User: The target is the HicB-like antitoxin of toxin-antitoxin system domain-containing protein from Planctomycetota.

Target sequence: MSDLPIAGDGGMPVPVYDCRVILSPPDADGQIAARVASLPEITATGKVERDLLQRIVKDFKAALIRYRESGESIPWQDPPEAPADGEQQRWIPVHL

Starting minibinder: SEVFRAFVRKAKQLGYDVNIRFDENGRLRVVIGGKVIDLNKEQGERFREEFEEKLDKFFDDEYPSKEAFEREFRKILREIAEFARELKQ

Computed backbone of the complex, before any changes:
């Protein structure tokens, strides 16, 4: 049951998600690969982690908006991906 | 403006009794743990100036664990409560 309920603070409920990102170790050229654990189609690569995560958040929000507007169910990965040995995680709270 | 509503929604997800509401005249009601602080327009503007960017940075920023971002959430909530009380005095 969704917790997008009745009573409001004066508007549509603001969707809030925890975006968990899995990061590969840097390769020989310093490239990092990132993907969203619960929606692995959202990926990016780059050398600067902060820029990479900003891109991931942007793409994650855009994808969720697109699914909502089209009426499609969000294809959540269930269970979410787990990091492999040597991979790191970042937790990013987001709102649409 | 939307960031305050998002913070309240996150608070509900984490089990906190929190509300932060600006009315159409810019007055602000802050509720934390059943304690209500009502602030006038000028105080509400100062509150927004203090926290809007801070909350924007809380969202879309990365944390090394779930515990880390929950710790930052609690820190911000404490700061909100303290600042609202300071404004009211």
């Amino acid at each position: 049951m969704s917790d997008l309920p009745i009573a409001g603070d004066g508007g549509m409920p603001v969707p809030v998600y925890d975006c968990r990102v899995i990061l590969s170790p840097p390769d020989a050229d310093g490239q990092i690969a990132a993907r969203v654990a619960s929606l692995p189609e959202i990926t990016a690569t780059g050398k600067v982690e902060r820029d990479l995560l900003q891109r991931i958040v942007k793409d994650f929000k855009a994808a969720l908006i697109r699914y909502r507007e089209s009426g499609e169910s969000i294809p959540w990965q269930d269970p979410p991906e787990a990091p492999a040995d040597g991979e790191q995680q970042r937790w990013i709270p987001v709102h649409l | 403006s939307e960031v305050f509503r998002a913070f309240v929604r996150k608070a509900k997800q984490l089990g906190y009794d929190v509300n932060i509401r600006f009315d159409e005249n810019g007055r602000l009601r802050v509720v934390i743990g059943g304690k209500v602080i009502d602030l006038n327009k000028e105080q509400g503007e100062r509150f927004r100036e203090e926290f809007e960017e801070k909350l924007d940075k809380f969202f879309d920023d990365e944390y090394p664990s779930k515990e880390a971002f929950e710790r930052e959430f609690r820190k911000i909530l404490r700061e909100i409560a303290e600042f609202a009380r300071e404004l009211k005095q």

All structures and binding effects here are predicted by computation, and none is measured.

Would the F59Q variant be a stronger or a weaker candidate for binding the target?

Advisor: Far weaker, the predictions suggest. Phe59, in a binder loop, lies against the target's Pro93, Val94 and His95. With glutamine there, the binder cannot be placed reliably, probably because a polar amide is a poor substitute for a ring on this largely nonpolar strand.

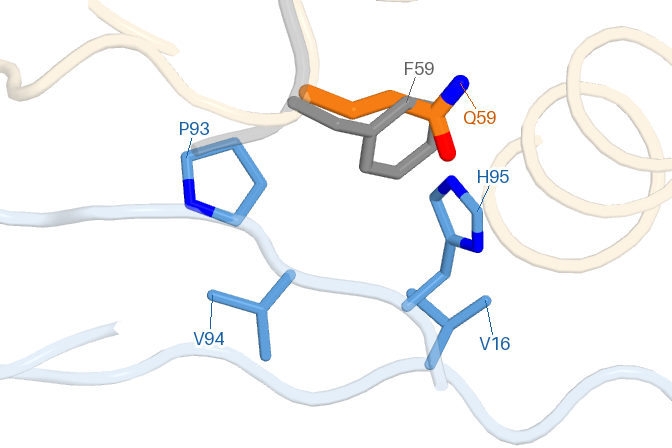
F59Q laid onto the earlier pose, with the old side chain gray, the new one orange, and target Val16, Pro93, Val94 and His95 blue. These views use one predicted model apiece and draw its polar contacts as dashes; the text follows the consensus of the predictions, so the two can differ.

User: Does S65L improve complementarity at the interface?

Advisor: No, predicted binding worsens sharply. The binder's loop residue Ser65 only grazes target Trp91, yet the leucine variant has no dependable pose. So light a contact does not explain the loss, though the loop may need a small or polar residue here.

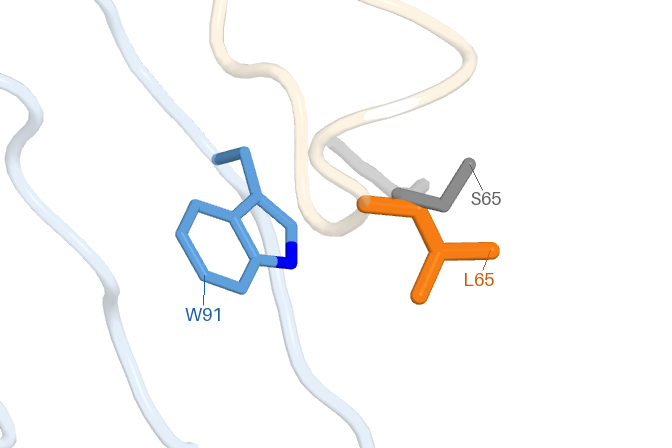
S65L laid onto the earlier pose, beside target Trp91.

User: Would ordering E2R give me a better binder than I have now?

Advisor: Yes, a better binder is predicted. Glu2, in the binder's first helix, hardly reaches target Val14 and Leu96. Arginine rests against Val14 and hydrogen-bonds to the Leu96 backbone, which plausibly reflects its longer reach and ability to donate hydrogen bonds. Elsewhere, binder Asp61 and Glu62 gain salt bridges to target Arg50. E2R joins the parent sequence.

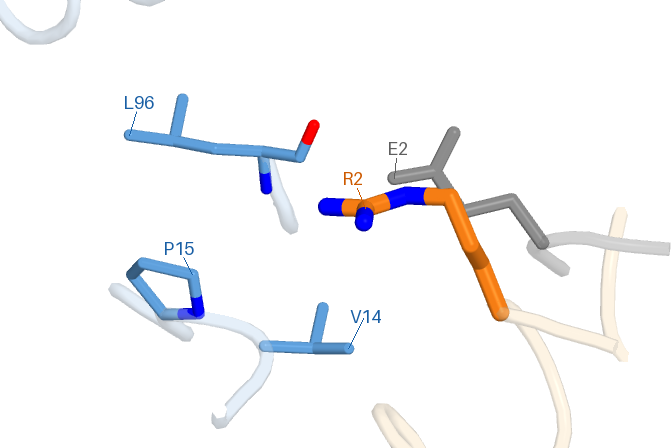
E2R with target Val14, Pro15 and Leu96.

User: Would F59L make that parent sequence a stronger or a weaker candidate?

Advisor: Much weaker, by prediction. Phe59's fit against target Pro93, Val94 and His95 gives way to an uncertain placement of the binder. Leucine is still hydrophobic, so the site seems to need the size or flat face of the ring as well.

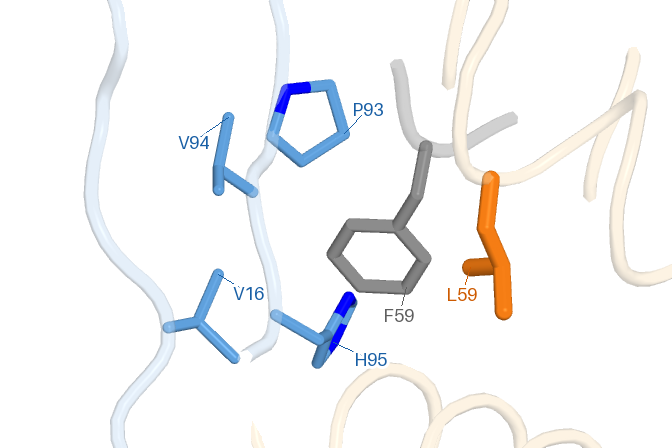
F59L with target Val16, Pro93, Val94 and His95.

User: Does D60V improve the fit to the target?

Advisor: No, modelled binding is far worse. Asp60, in the binder loop, touches target Val57, forms a salt bridge with Lys61 and shares a backbone hydrogen bond with Pro93. Valine merely brushes target Ile92 and Pro93. Binder Asp61 also loses target Arg50, and binder Phe69 loses Trp91, suggesting that an uncharged, branched residue unseats the surrounding loop.

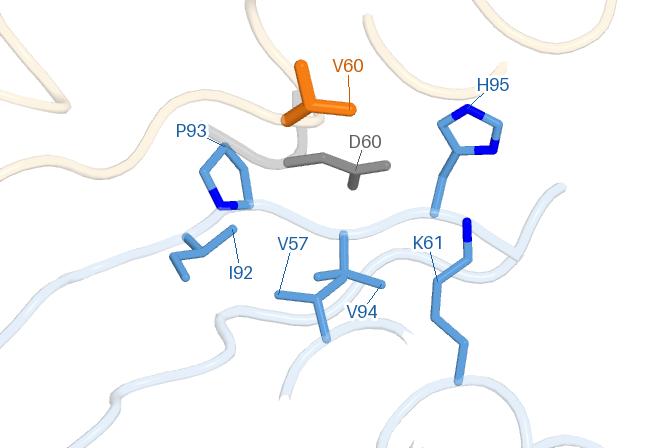
D60V with target Val57, Lys61 and Ile92 through His95.

User: Would ordering E62Y get me a better binder?

Advisor: No, it is expected to be worse. The binder's loop residue Glu62 pairs with target Arg50 and sits against Leu53, Arg90 and Ile92. Tyrosine touches Arg50, Leu53 and Ile92, but gives up the salt bridge and the Arg90 contact. Binder Asp61 and Phe69 again lose target Arg50 and Trp91, so the bulky ring may displace its neighbours.

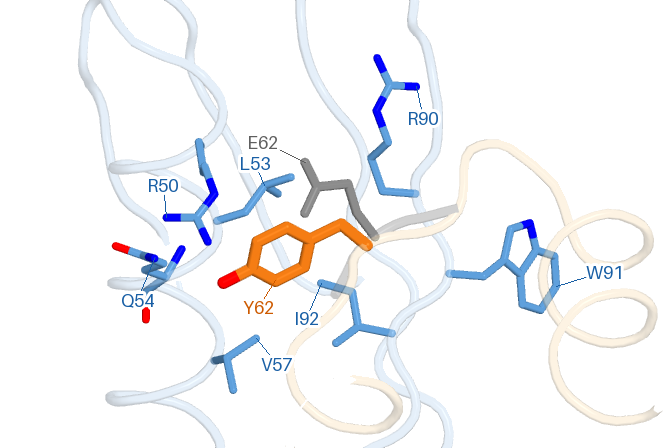
E62Y with target residues including Arg50, Leu53, Arg90 and Ile92.

User: Is the Q13V variant a stronger or a weaker candidate?

Advisor: Far weaker in the predictions. Gln13, on the binder's first helix, lies against target Val16 and hydrogen-bonds to its backbone. Valine's short, nonpolar side chain cannot make that bond and finds no lasting contact. The pose shifts, separating binder Arg9, Phe58 and Phe59 from target Val16, Pro93 and Val94 respectively. Gln13 probably helps hold the binder in register.

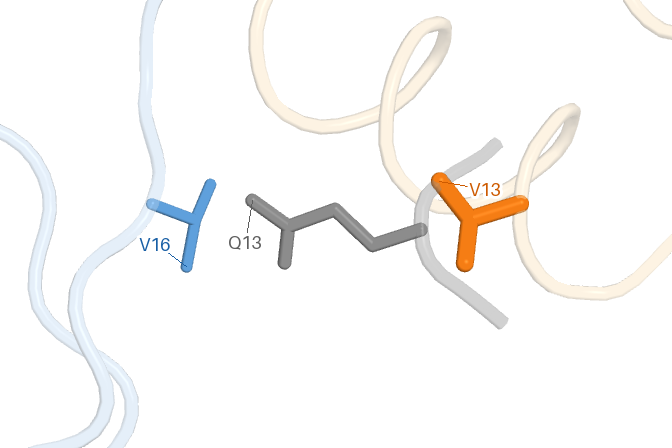
Q13V beside target Val16.

User: Does D61T improve complementarity?

Advisor: Yes, computed binding improves. The binder loop gives up Asp61's salt bridge to target Arg50, and threonine only skims target Trp91, Ile92 and Pro93. These contacts do not account for the gain, but they suggest that the bridge is dispensable. The parent sequence now carries E2R and D61T.

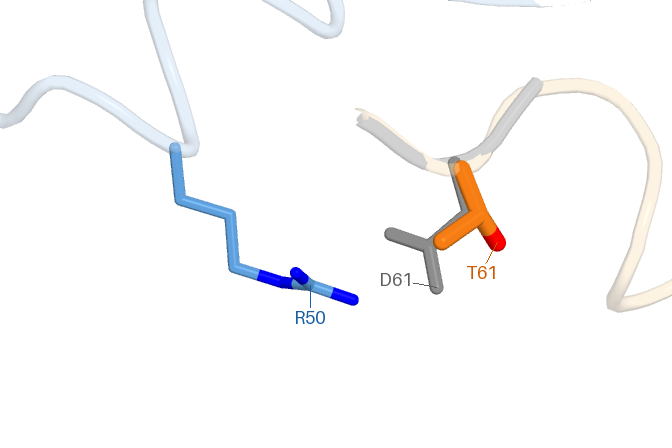
D61T beside target Arg50.

User: Would I get a better binder by ordering F69G?

Advisor: No, a much worse one is predicted. Phe69, in the binder's third helix, leans on target Pro93, and the glycine variant has no trustworthy pose. Removing the ring likely costs nonpolar contact, and glycine may also loosen the helix.

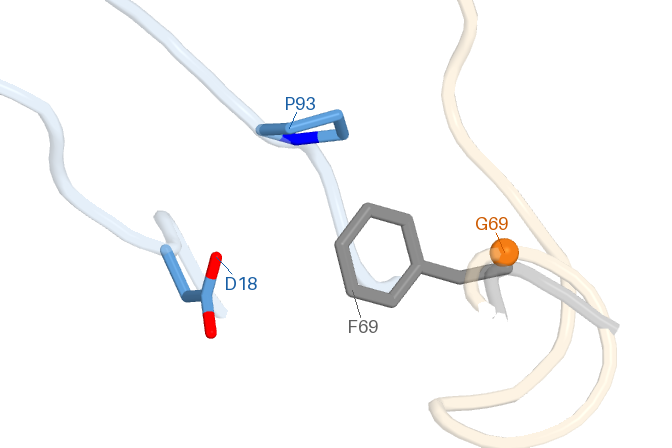
F69G laid onto the earlier pose, with target Asp18 and Pro93.

User: Would the reversal R2E be a stronger or a weaker candidate?

Advisor: Weaker, as modelled. Glutamate at binder position 2 still meets target Val14, but the hydrogen bond to the Leu96 backbone disappears. That supports the idea that arginine's polar tip contributes to its advantage, and Arg2 stays.

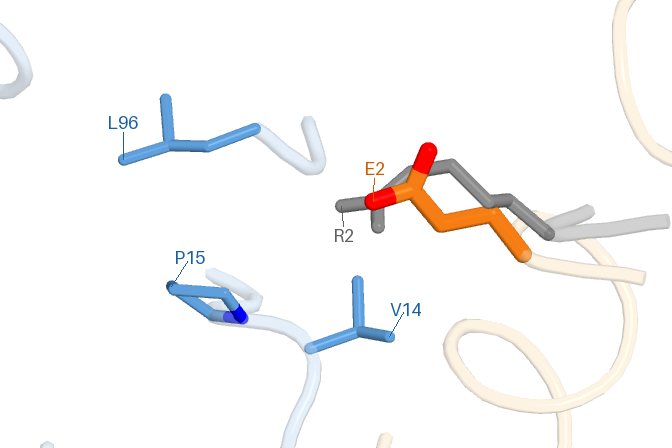
R2E with target Val14, Pro15 and Leu96.

User: Does E62M make the interface more complementary?

Advisor: No, predicted binding falls steeply. Methionine keeps target Leu53 and Ile92 and adds Gln54, but loses the Arg50 salt bridge and the Arg90 contact. Binder Asp60 also comes away from target Val57. As with tyrosine, a large replacement may disturb how the loop sits.

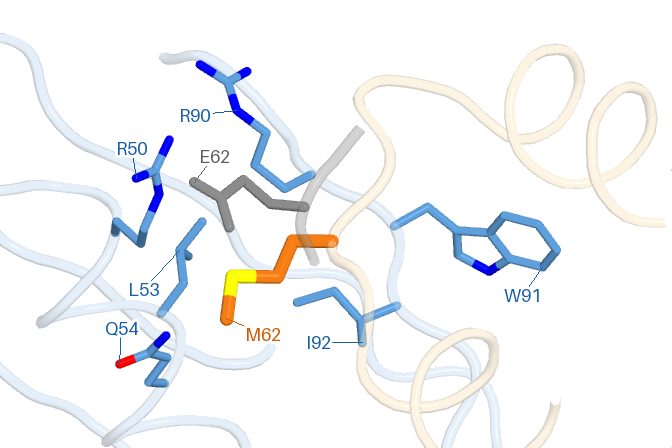
E62M with target residues including Arg50, Leu53, Gln54 and Ile92.

User: Would ordering A6I give me a better binder?

Advisor: No, a far worse one is expected. Ala6, on the binder's first helix, nestles against target Val14 and His95. With isoleucine, the binder's placement becomes uncertain, probably because there is too little room for a larger, branched side chain. Ala6 stays.

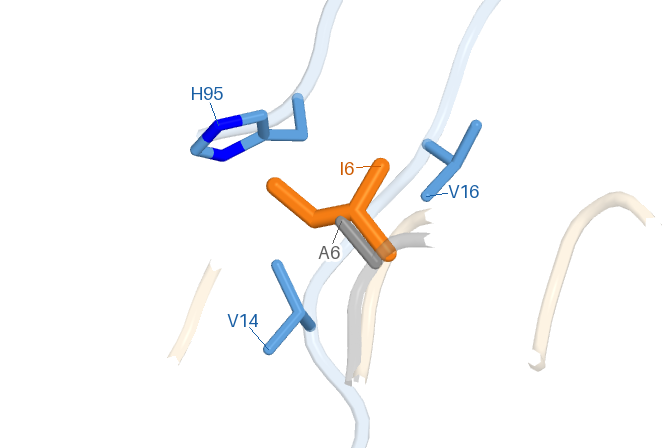
A6I laid onto the earlier pose, with target Val14, Val16 and His95.

User: Would the E62P variant be a stronger or a weaker candidate?

Advisor: Stronger, according to the predictions. Proline retains glutamate's contacts with target Leu53, Arg90 and Ile92 without the Arg50 salt bridge, so losing that bridge is unlikely by itself to explain the tyrosine and methionine results. Of the three replacements, only proline keeps Arg90, and its compact ring may steady the loop in a suitable shape. E62P joins E2R and D61T in the parent sequence.

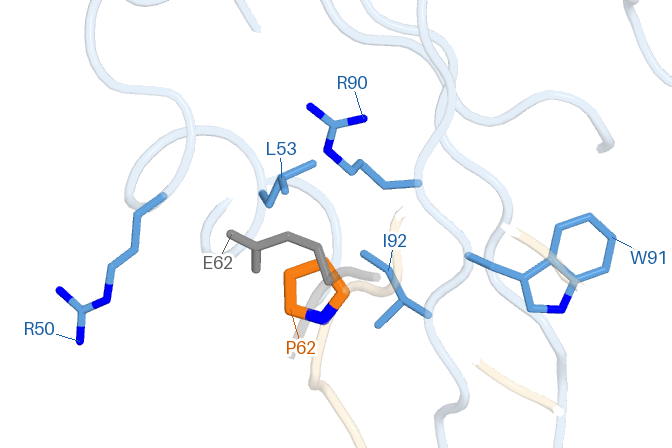
E62P with target Arg50, Leu53, Arg90, Trp91 and Ile92.

User: Does R5S improve complementarity with the target?

Advisor: No, predicted binding is about the same. Arg5, on the binder's first helix, lies along target Gly11 and Val14, whereas serine just grazes Val14. Those contacts apparently add little, and the parent sequence is unchanged.

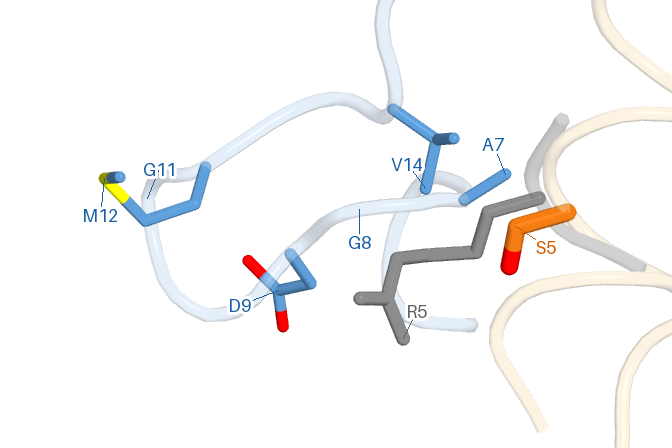
R5S with target residues including Gly11 and Val14.

User: Would ordering V31Y get me a better binder?

Advisor: No, it is modelled as roughly equivalent. Position 31 is on the binder's second strand, where neither valine nor tyrosine makes a persistent target contact. Val31 stays.

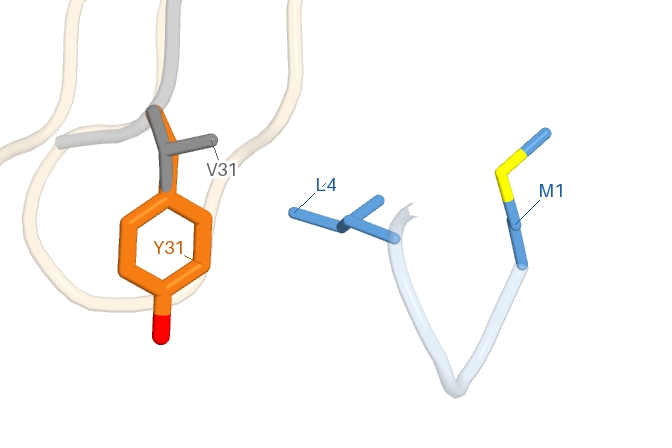
V31Y with target Met1 and Leu4.

User: Would F59L on the current parent sequence be a stronger or a weaker candidate?

Advisor: Again, it is predicted to be far weaker. Without the ring against target Pro93, Val94 and His95, no reliable pose emerges. The nearby Thr61 and Pro62 in the binder evidently do not compensate.

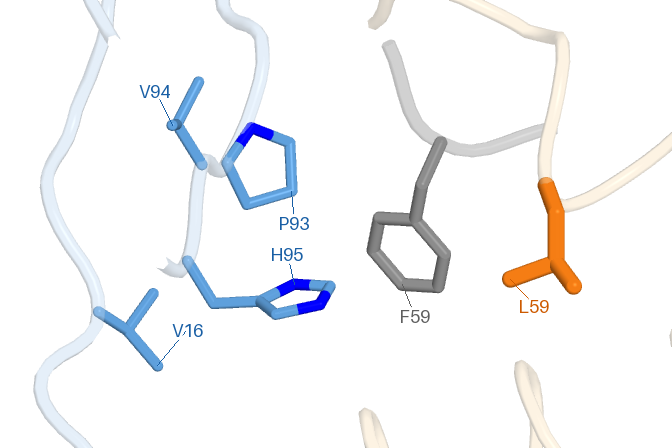
F59L with target Val16, Pro93, Val94 and His95.

User: Does R9E improve the fit?

Advisor: No, computed binding is about level. Arg9, in the binder's first helix, contacts target Val16 and hydrogen-bonds to the Val14 backbone. Glutamate keeps only the Val16 contact, so neither that bond nor the positive charge seems essential. The edit is not carried forward.

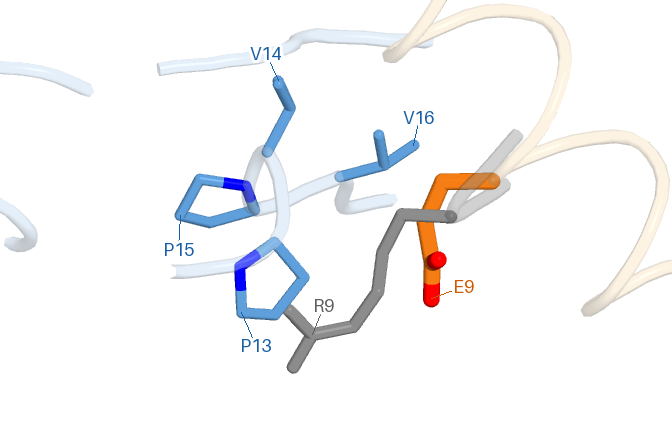
R9E with target Pro13 through Val16.

User: Would ordering R21V give me a better binder?

Advisor: No, a comparable one is expected. Arg21, on the binder's first strand, lightly brushes target Ile6 and Asp9, while valine settles against Asp9. A nonpolar group beside an acidic loop residue probably offers little, and Arg21 remains.

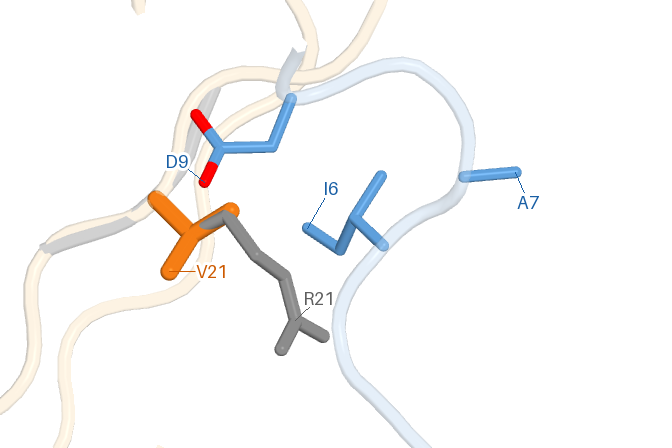
R21V with target Ile6, Ala7 and Asp9.

User: Is the P64Q variant a stronger or a weaker candidate?

Advisor: Neither; it is predicted to be about equivalent. The binder's loop residue Pro64 scarcely meets target Gln89 and Arg90. Glutamine lies against Arg90 and hydrogen-bonds to it, but that gain may be offset by a more flexible loop. Pro64 stays.

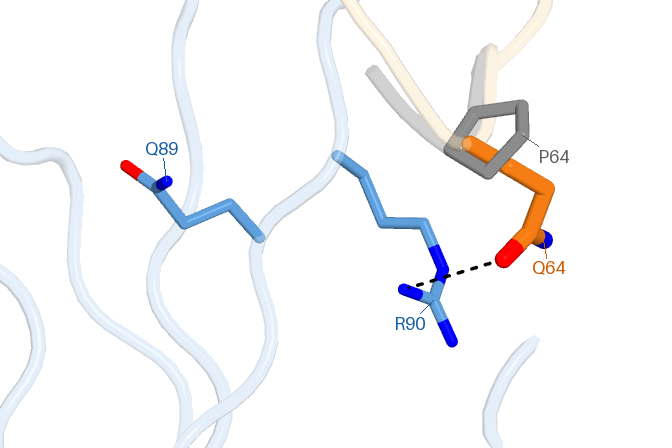
P64Q with target Gln89 and Arg90.

User: Which design is best overall, and what does this target want from a binder?

Advisor: The variant with E2R, D61T and E62P is predicted to bind far better than the start, with a confidently modelled interface.

Its sequence: SRVFRAFVRKAKQLGYDVNIRFDENGRLRVVIGGKVIDLNKEQGERFREEFEEKLDKFFDTPYPSKEAFEREFRKILREIAEFARELKQ

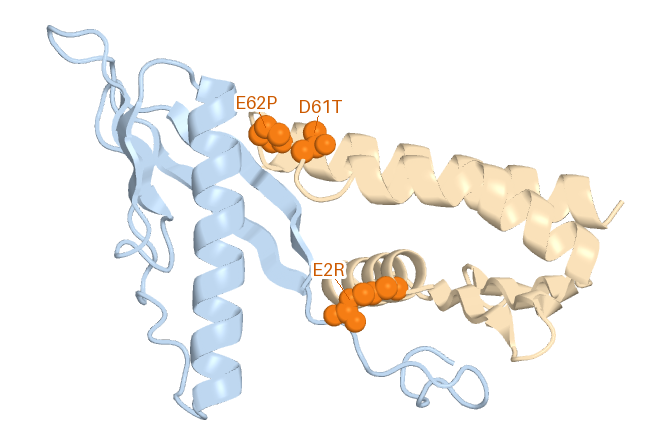
The final complex, with the target pale blue, the binder pale orange and the side chains that differ from the start as orange spheres.

On the binder's first helix, the predictions favor Arg2 and Gln13 for hydrogen bonds to the target backbone, and a small Ala6 against target Val14 and His95. Around target Pro93, they favor aromatic rings at binder positions 59 and 69, with Asp60 pairing with target Lys61, threonine at binder position 61 and a compact proline at 62. Binder Lys10, Phe58, Tyr63 and Lys66 also make contacts, though no variant tests them.

The predictions argue against removing either ring, putting valine at 13 or 60, or placing bulky hydrophobic side chains at 6, 62 or 65. The edits at binder positions 5, 9, 21, 31 and 64 are tolerated without predicted benefit.